# Side-chain requirements of a nanobody modelled against a Paracholeplasma S24/S26 family peptidase

The target is an S24/S26 family peptidase from Paracholeplasma, possibly a single domain of it, with the sequence: MLKTIIDNDTFFEVVKTELAHNKTVSFKVKGQSMWPFYHDGLTTVLVSSATSLKKYDVVLANYQGKVILHRIIQIQGDSITLRGDATFRKEVVSVKEVFAKVVEHQTKKTIPSNQIRYRFKVWLWVHNPLRKPFIRLRSIK

The starting binder is a nanobody (VHH) of 113 residues: DVQLVESGGGLVQPGGSLRLSCAASESLSSTDIIAWYRQGPGEQRELVAVISNSGRTKYADSVKGRFTISRDNAKNMVYLLMSNLRPEDTAVYYCNRYNDGPWGQGTQVTVSS

The two are predicted to dock like this:
Amino acid sequence: MLKTIIDNDTFFEVVKTELAHNKTVSFKVKGQSMWPFYHDGLTTVLVSSATSLKKYDVVLANYQGKVILHRIIQIQGDSITLRGDATFRKEVVSVKEVFAKVVEHQTKKTIPSNQIRYRFKVWLWVHNPLRKPFIRLRSIK
Amino acid sequence: DVQLVESGGGLVQPGGSLRLSCAASESLSSTDIIAWYRQGPGEQRELVAVISNSGRTKYADSVKGRFTISRDNAKNMVYLLMSNLRPEDTAVYYCNRYNDGPWGQGTQVTVSS
């Protein structure tokens, strides 16, 4: 079981400063919202600045006073719609609120975000008619 | 898994100084952010200071101006220099990567009044 300190503001201020200087940052994912691709306490993500955002990128964004790590499911001009891979609710934010994107993740092996096989698996998951049943079955167990 | 071991705690009088050390069992990545946390008697663990690999820092308001976090990447060490210590700084101090587990044993700092 992972334990974390709740003060996210101090951490993410350092993250934003690193990204403004063209550095990358890694950290371990907490929470269940990005299952099946990210696993709570096991997956490490590497993030970079939020440039050249594409549909299905995973991003850090400010949403309702908190930082969330969710997938872009729609981009319309200055408006970006996010959703966790294992959640049902959508979050709509301005592009200004997106400050980082995931460029790779590692649970067992390192998977770049631009890997074609990974992006195809994401597409299959997002369009899977059994997605909601799978999420519900996992939450029971 | 990187393990982080804390040391350098002790008993110190108010207004005194102490330097804590955090030794990493493996080389820290250039992308890792390391933090010092503390947990006082009956309190929840709180983040005290954060340092990036490039040396950028942020501090909790309660210690700003008194504590300095630093790192020596060649030695895989992170330090917390605590100055002008107060009884309220009495706690077990831990270092860890953000959101990582498990926690080490920590190092006890006691500021006697």
């Amino acid at each position: 079981m992972l334990k974390t300190i709740i003060d996210n503001d101090t951490f993410f201020e350092v993250v934003k400063t690193e990204l403004a200087h063209n550095k990358t940052v890694s950290f371990k994912v907490k929470g269940q919202s990005m299952w099946p691709f990210y696993h709570d306490g096991l997956t490490t993500v590497l993030v970079s600045s939020a440039t050249s955002l594409k549909k299905y990128d995973v991003v850090l964004a400010n949403y309702q006073g908190k930082v969330i790590l969710h997938r872009i499911i729609q981009i319309q001009g200055d408006s970006i719609t996010l959703r966790g891979d294992a959640t049902f609710r959508k979050e709509v934010v301005s592009v200004k609120e997106v400050f980082a994107k995931v460029v790779e993740h590692q649970t067992k092996k390192t998977i770049p975000s631009n890997q074609i096989r990974y992006r195809f698996k994401v597409w299959l998951w997002v369009h899977n008619p059994l997605r909601k049943p799978f999420i519900r079955l996992r939450s029971i167990k | 898994d990187v393990q982080l071991v804390e040391s350098g705690g002790g008993l110190v009088q108010p207004g005194g100084s102490l330097r804590l050390s955090c030794a990493a069992s493996e080389s820290l990545s250039s992308t890792d952010i390391i933090a010092w946390y503390r947990q006082g008697p009956g309190e929840q663990r709180e983040l005290v200071a954060v340092i990036s690999n490039s040396g950028r820092t942020k501090y909790a308001d309660s210690v700003k101006g008194r504590f300095t976090i630093s790192r020596d990447n060649a030695k895989n060490m992170v330090y917390l220099l605590m100055s002008n210590l107060r009884p309220e700084d009495t706690a077990v101090y831990y270092c860890n990567r953000y959101n990582d587990g498990p926690w080490g044993q920590g190092t006890q700092v006691t500021v006697s009044s």

Numbering is sequential along each chain and follows no antibody scheme. All structures and outcomes are computed, so every effect on binding is a prediction rather than a measurement.

The site on the target combines a helical surface, including T10, F11, V14, T17, E18 and H21, with a strand running from V25 to K28. The nanobody's CDR1 hydrogen-bonds to the strand at S26, its CDR2 lies against the helix with polar side chains gathered around E18, and its CDR3 reaches F11 and K28. Each design is made from the running best, initially the starting nanobody, and compared with it.

1. D100L, in CDR3, is predicted to destabilize the complex greatly. Binder D100 forms a salt bridge with target K28, which leucine, similar in size but uncharged, cannot supply. The variant has no reliable pose, so the loss of this charge pair is a likely but inferred cause. D100 stays.

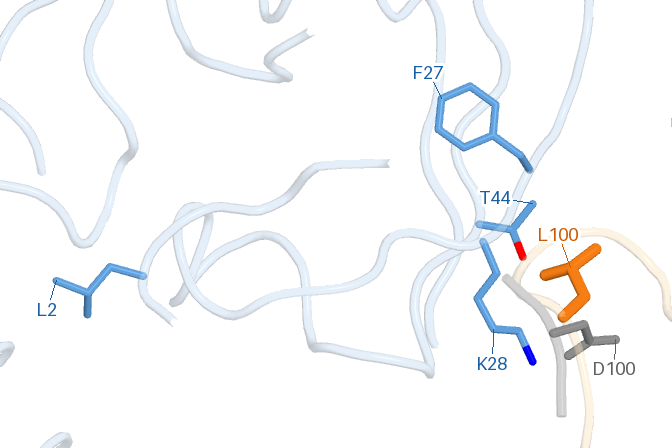
D100L beside target L2, F27, K28 and T44, with the old side chain in gray, the new one in orange and target residues in blue. Dashes in these pictures mark polar contacts in a single prediction; the text follows the consensus of the predictions, so the two can differ.

2. With S54R, in CDR2, predicted binding is much weaker. The serine hydrogen-bonds to target E18. Arginine could in principle pair with that glutamate, but the model cannot place this binder with confidence, which suggests that complementary charge is insufficient without suitable geometry. The change is discarded.

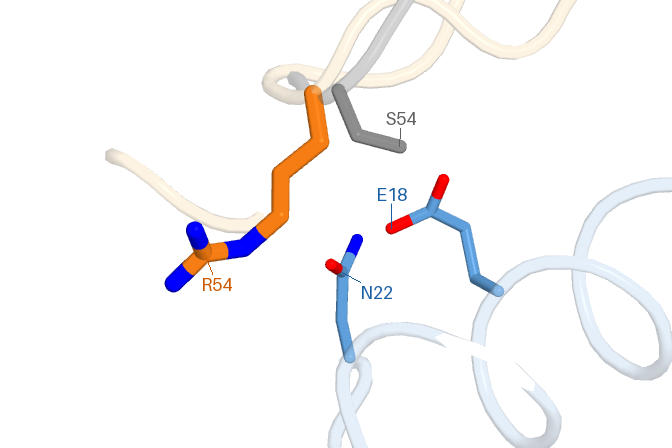
S54R with target residues E18 and N22.

3. S52W, also in CDR2, gives a far poorer predicted binder. Binder S52 sits against target E18 and hydrogen-bonds to it. No dependable arrangement emerges for the tryptophan variant; its large ring probably cannot fit where a small hydroxyl approaches the carboxylate so closely. Serine is retained.

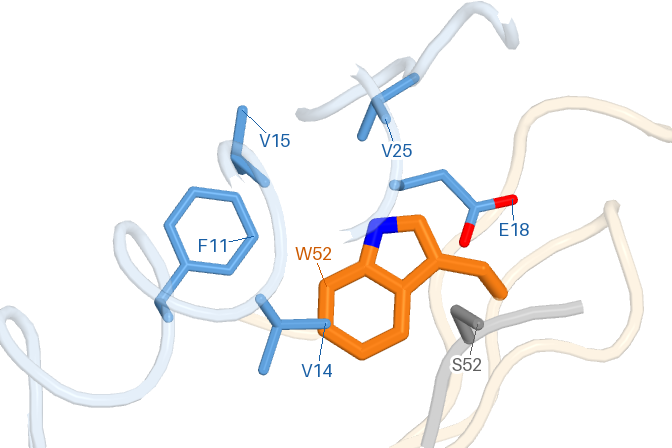
S52W among target F11, V14, V15, E18 and V25.

4. The predicted effect of Y98W, in CDR3, is negative. The tyrosine rests against target F11 and hydrogen-bonds to target N8. Tryptophan remains aromatic but has a wider ring system and no hydroxyl. Either difference could matter, and the variant's pose is too uncertain to distinguish them. Y98 remains.

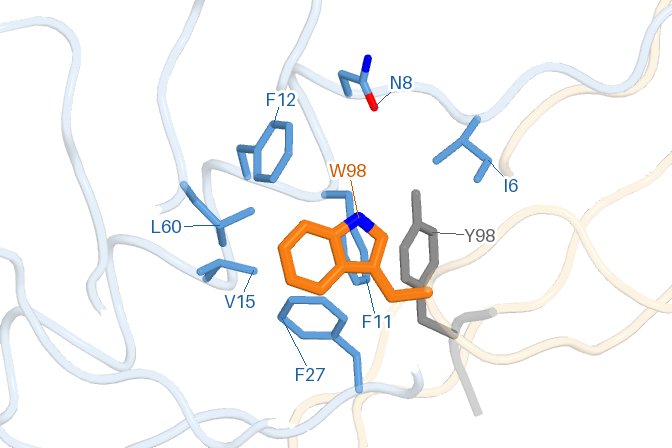
Y98W and its target surroundings, including N8, F11, F12 and F27.

5. I33W, in CDR1, is predicted to bind far worse. The isoleucine lies on a hydrophobic patch formed by target F11, V14 and V25, between helix and strand. With tryptophan, no binding mode is well defined. Both residues are hydrophobic, so excess bulk is the more plausible fault, and I33 is kept.

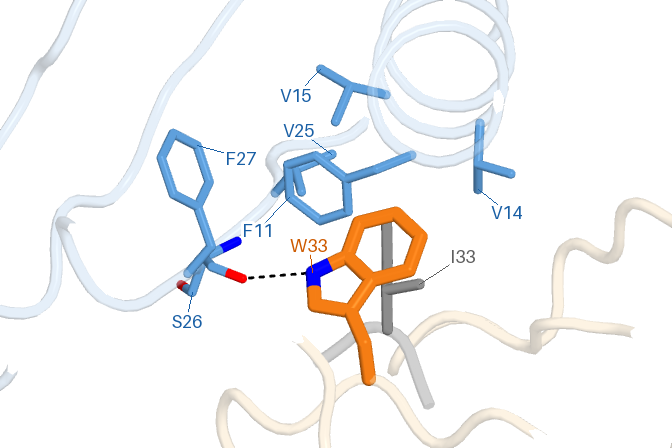
I33W with target F11, V14, V15 and V25 to F27.

6. D32L, at the preceding CDR1 position, makes predicted binding much weaker. The aspartate hydrogen-bonds to target S26, whereas a leucine side chain has no polar atom to offer. The altered complex is not modelled convincingly, but a lost attachment to the strand would account for the result. The starting nanobody remains the running best.

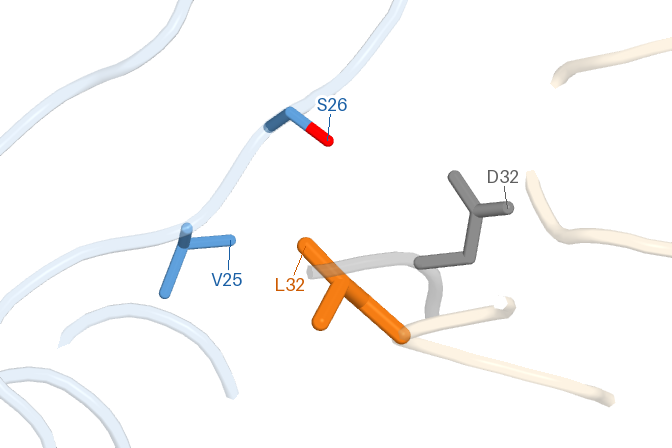
D32L next to target V25 and S26.

7. S54H, in CDR2, is predicted to stabilize the complex. Histidine preserves the hydrogen bond that serine makes to target E18 and adds packing against target K23. Its compact polar ring appears to extend the contact while keeping a geometry that the long, flexible arginine may not achieve. This design becomes the running best.

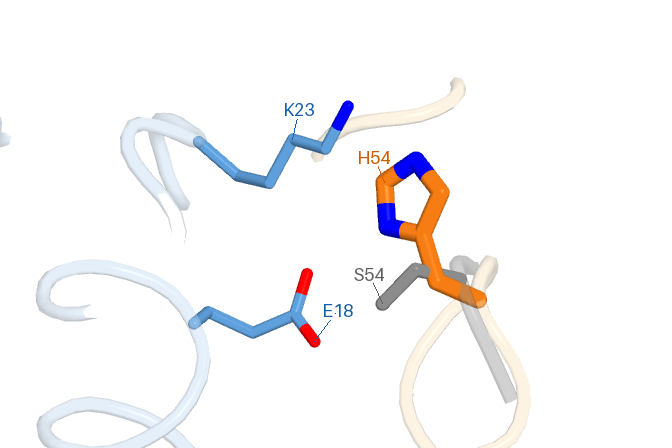
S54H with target E18 and K23.

8. S30Q, in CDR1, yields a poorer predicted binder. The serine only grazes target T24, and the longer glutamine finds no lasting partner. Elsewhere, binder K58 gains a salt bridge with target E13, while binder V50 loses its packing against target F11. That exchange may be unfavorable, although the contacts offer no clear explanation. S30 is retained.

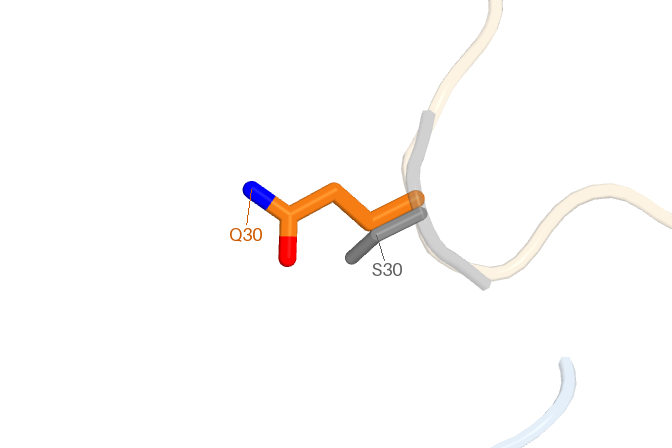
S30Q, with no target residue near enough to be drawn.

9. For D100T, in CDR3, the predicted effect is strongly negative. Threonine is polar but cannot reproduce the salt bridge to target K28, and the binder's placement becomes uncertain. Since leucine and threonine both fare badly, the negative charge seems to be what matters here. The aspartate stays.

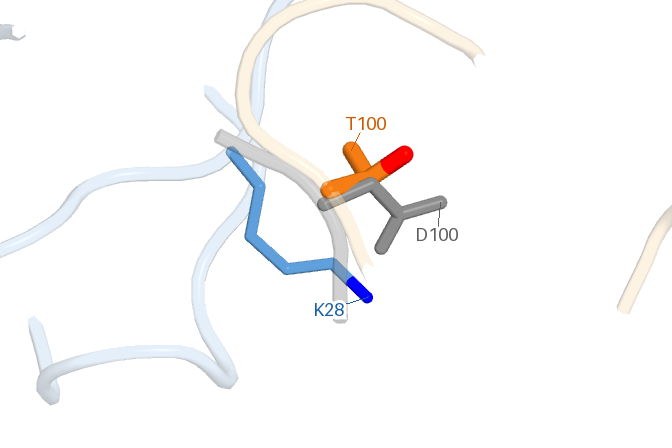
D100T beside target K28.

10. N53F, in CDR2, is predicted to bind far better. Neither asparagine nor phenylalanine makes a persistent contact with the target, and the accompanying shift is modest: binder K58 packs against target V14 and leaves target T10. These contacts do not explain so large a gain. The ring might favor a useful conformation of the loop between binder S52 and H54, but this is conjecture. N53F joins S54H in the running best.

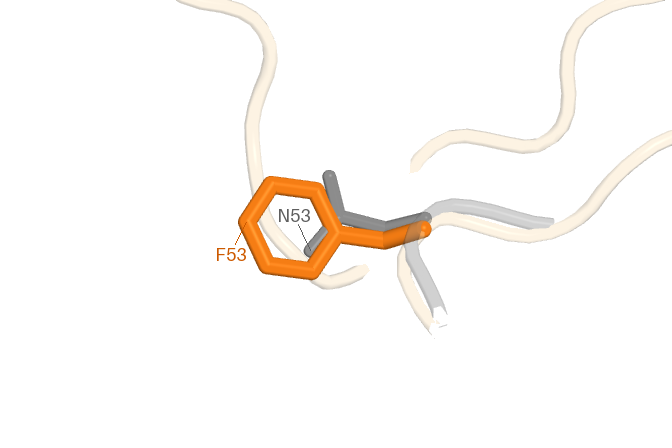
N53F, with no target residue within drawing range.

11. With H54S, which restores the original CDR2 serine, predicted binding is weaker. Serine still hydrogen-bonds to target E18 but gives up the packing against K23. Binder I33 also loses its packing with target V15, and binder R56 its packing with E18. The reversal indicates that histidine contributes more than a hydrogen bond, even with F53 alongside it, and H54 is kept.

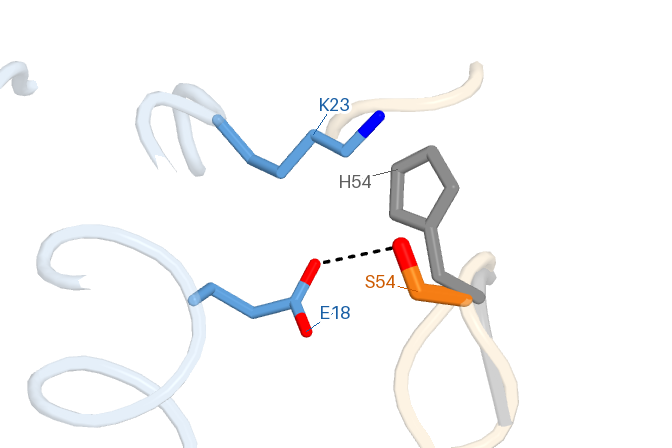
H54S with target E18 and K23.

12. R56H, in CDR2, leaves predicted binding about the same. The arginine lies along target T17, E18 and H21, forming a salt bridge with E18 and a hydrogen bond with H21. Histidine still packs against T17 and H21 and hydrogen-bonds to E18, while binder K58 regains contact with target T10. The salt bridge thus appears replaceable, but the running best keeps R56.

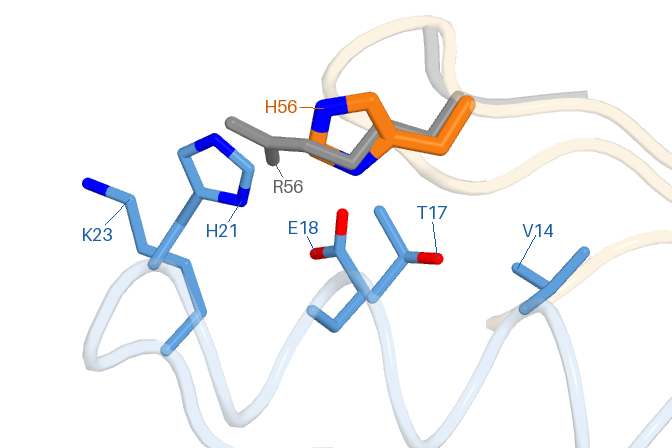
R56H among target V14, T17, E18, H21 and K23.

13. T31I, in CDR1, is predicted to destabilize the complex severely. The threonine packs against target T24, V25 and L46 and engages S26 through both backbone and side chain. Isoleucine keeps the backbone-to-backbone hydrogen bond and touches S26 and L46, but loses the remaining hydrogen bonds and the contacts with T24 and V25. Binder I33 also parts from target V15. Both side chains are β-branched, so the missing hydroxyl is a likely cause. T31 stays.

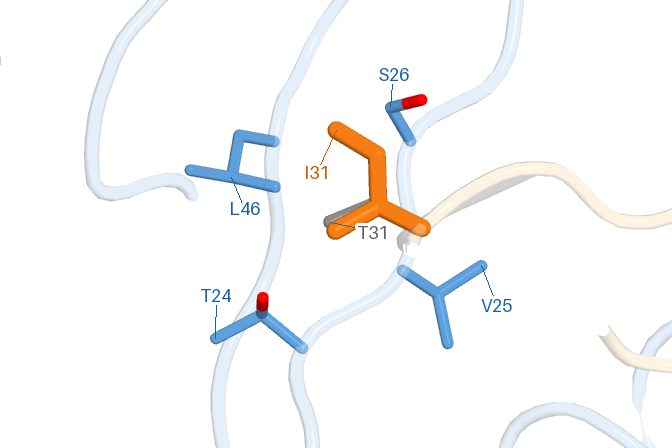
T31I against target T24, V25, S26 and L46.

14. V50S, in CDR2, is a much poorer predicted binder. In the running best, the valine covers target T10, F11 and V14. The serine variant lacks a trustworthy pose; presumably a smaller, polar side chain leaves this largely nonpolar face of the helix poorly covered. Valine is retained.

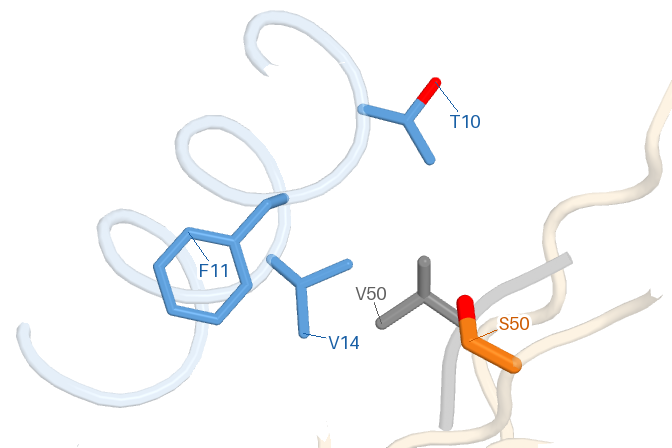
V50S with target T10, F11 and V14.

15. S52R, in CDR2, has a large negative predicted effect. It removes the serine that nestles against target E18 and hydrogen-bonds to it, and no credible new arrangement is found. Taken with S52W, this suggests a size limit that even a charge complementary to E18 cannot overcome. S52 remains.

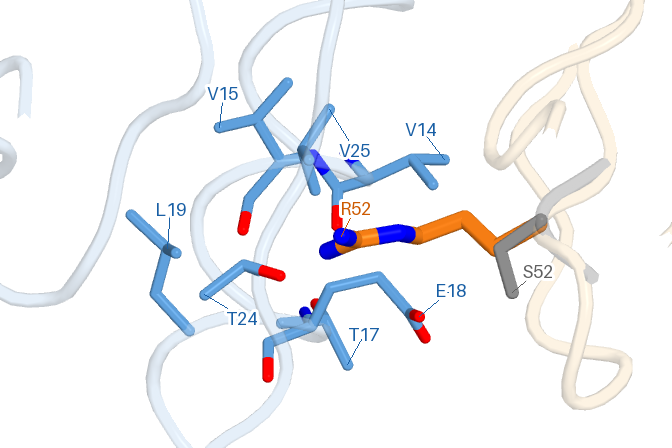
S52R laid onto the earlier design's pose, with target residues including V14, V15, E18 and V25.

16. With K58G, in CDR2, predicted binding is stronger. The lysine packs against target E13 and V14, whereas glycine only brushes T10 and V14. The neighboring binder residue Y59 gains a backbone hydrogen bond to target T10, although binder I33 and V50 lose their packing with target V15 and F11, respectively. Removing the long side chain may let the backbone settle closer to the helix. K58G is carried forward with N53F and S54H.

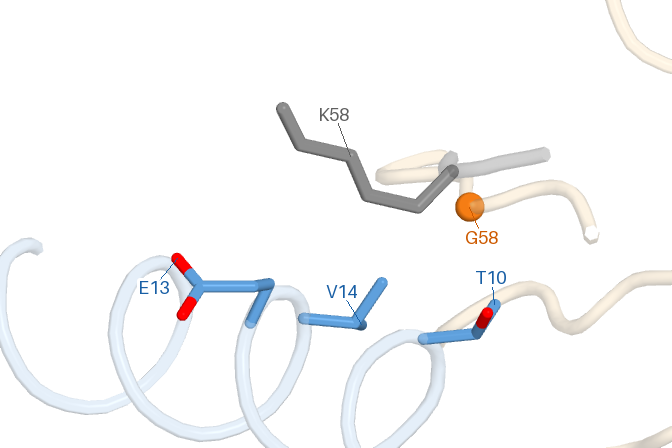
K58G beside target T10, E13 and V14.

17. R56H, now made alongside G58, again has an essentially neutral predicted effect. Histidine keeps the packing against target T17 and H21, trades the E18 salt bridge for a hydrogen bond, and drops the hydrogen bond to H21. Binder framework residue L47 gains contact with target D7. The tolerance at position 56 therefore seems independent of the lysine at 58. The running best is unchanged.

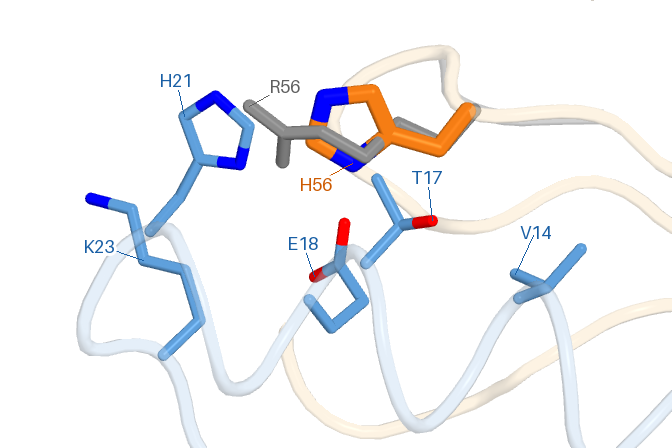
R56H shown with target V14, T17, E18, H21 and K23.

18. R56N, at the same CDR2 position, is predicted to bind about as well as the running best. Asparagine packs against target T17 and hydrogen-bonds to E18, without arginine's salt bridge or its contacts with H21. Arginine, histidine and asparagine all touch T17 and give E18 a polar partner, which may be all this position needs. R56 is retained.

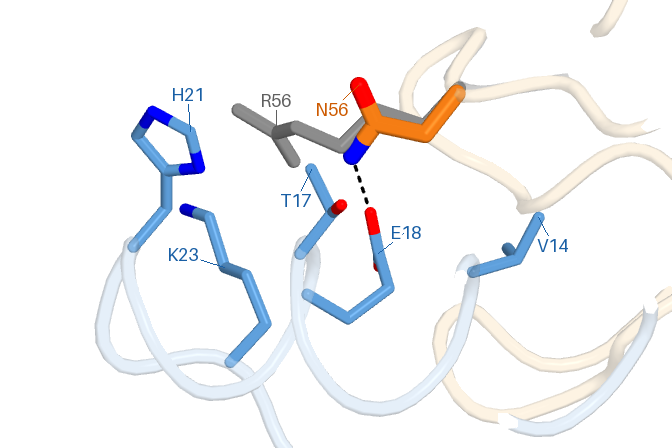
R56N among target V14, T17, E18, H21 and K23.

The best design overall is design 16, which carries N53F+S54H+K58G. It is predicted to bind far better than the starting nanobody, and its interface is modelled with confidence.

Its sequence is: DVQLVESGGGLVQPGGSLRLSCAASESLSSTDIIAWYRQGPGEQRELVAVISFHGRTGYADSVKGRFTISRDNAKNMVYLLMSNLRPEDTAVYYCNRYNDGPWGQGTQVTVSS

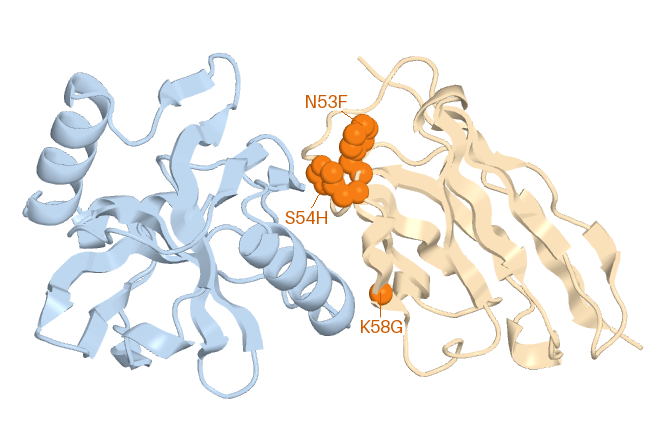
The whole final complex, with the target in pale blue, the binder in pale orange and the side chains that differ from the start as orange spheres.

Against this target, the predictions favor a binder with specific polar contacts on either side of a closely fitted hydrophobic center. Along the strand, they favor the hydroxyl of binder T31 and the carboxylate of D32 facing target S26, and a negative charge at binder position 100 for target K28, whose backbone also hydrogen-bonds to binder N99. In the center, binder I33, V50 and Y98 cover target T10, F11, V14 and V25; medium aliphatic side chains suit 33 and 50, and tyrosine is preferred to tryptophan at 98.

Around target E18, the favored binder residues are a small serine at 52, a histidine at 54 that also reaches target K23, and a hydrogen-bond donor at 56 that need not be charged. Phenylalanine at 53 improves predicted binding for reasons the contacts leave open, and glycine at 58 may help by allowing a backbone contact with target T10. The predictions argue against added bulk at 33 and 52, arginine at 54, glutamine at 30, serine at 50, nonpolar replacements at 31 and 32, and removal of the charge at 100.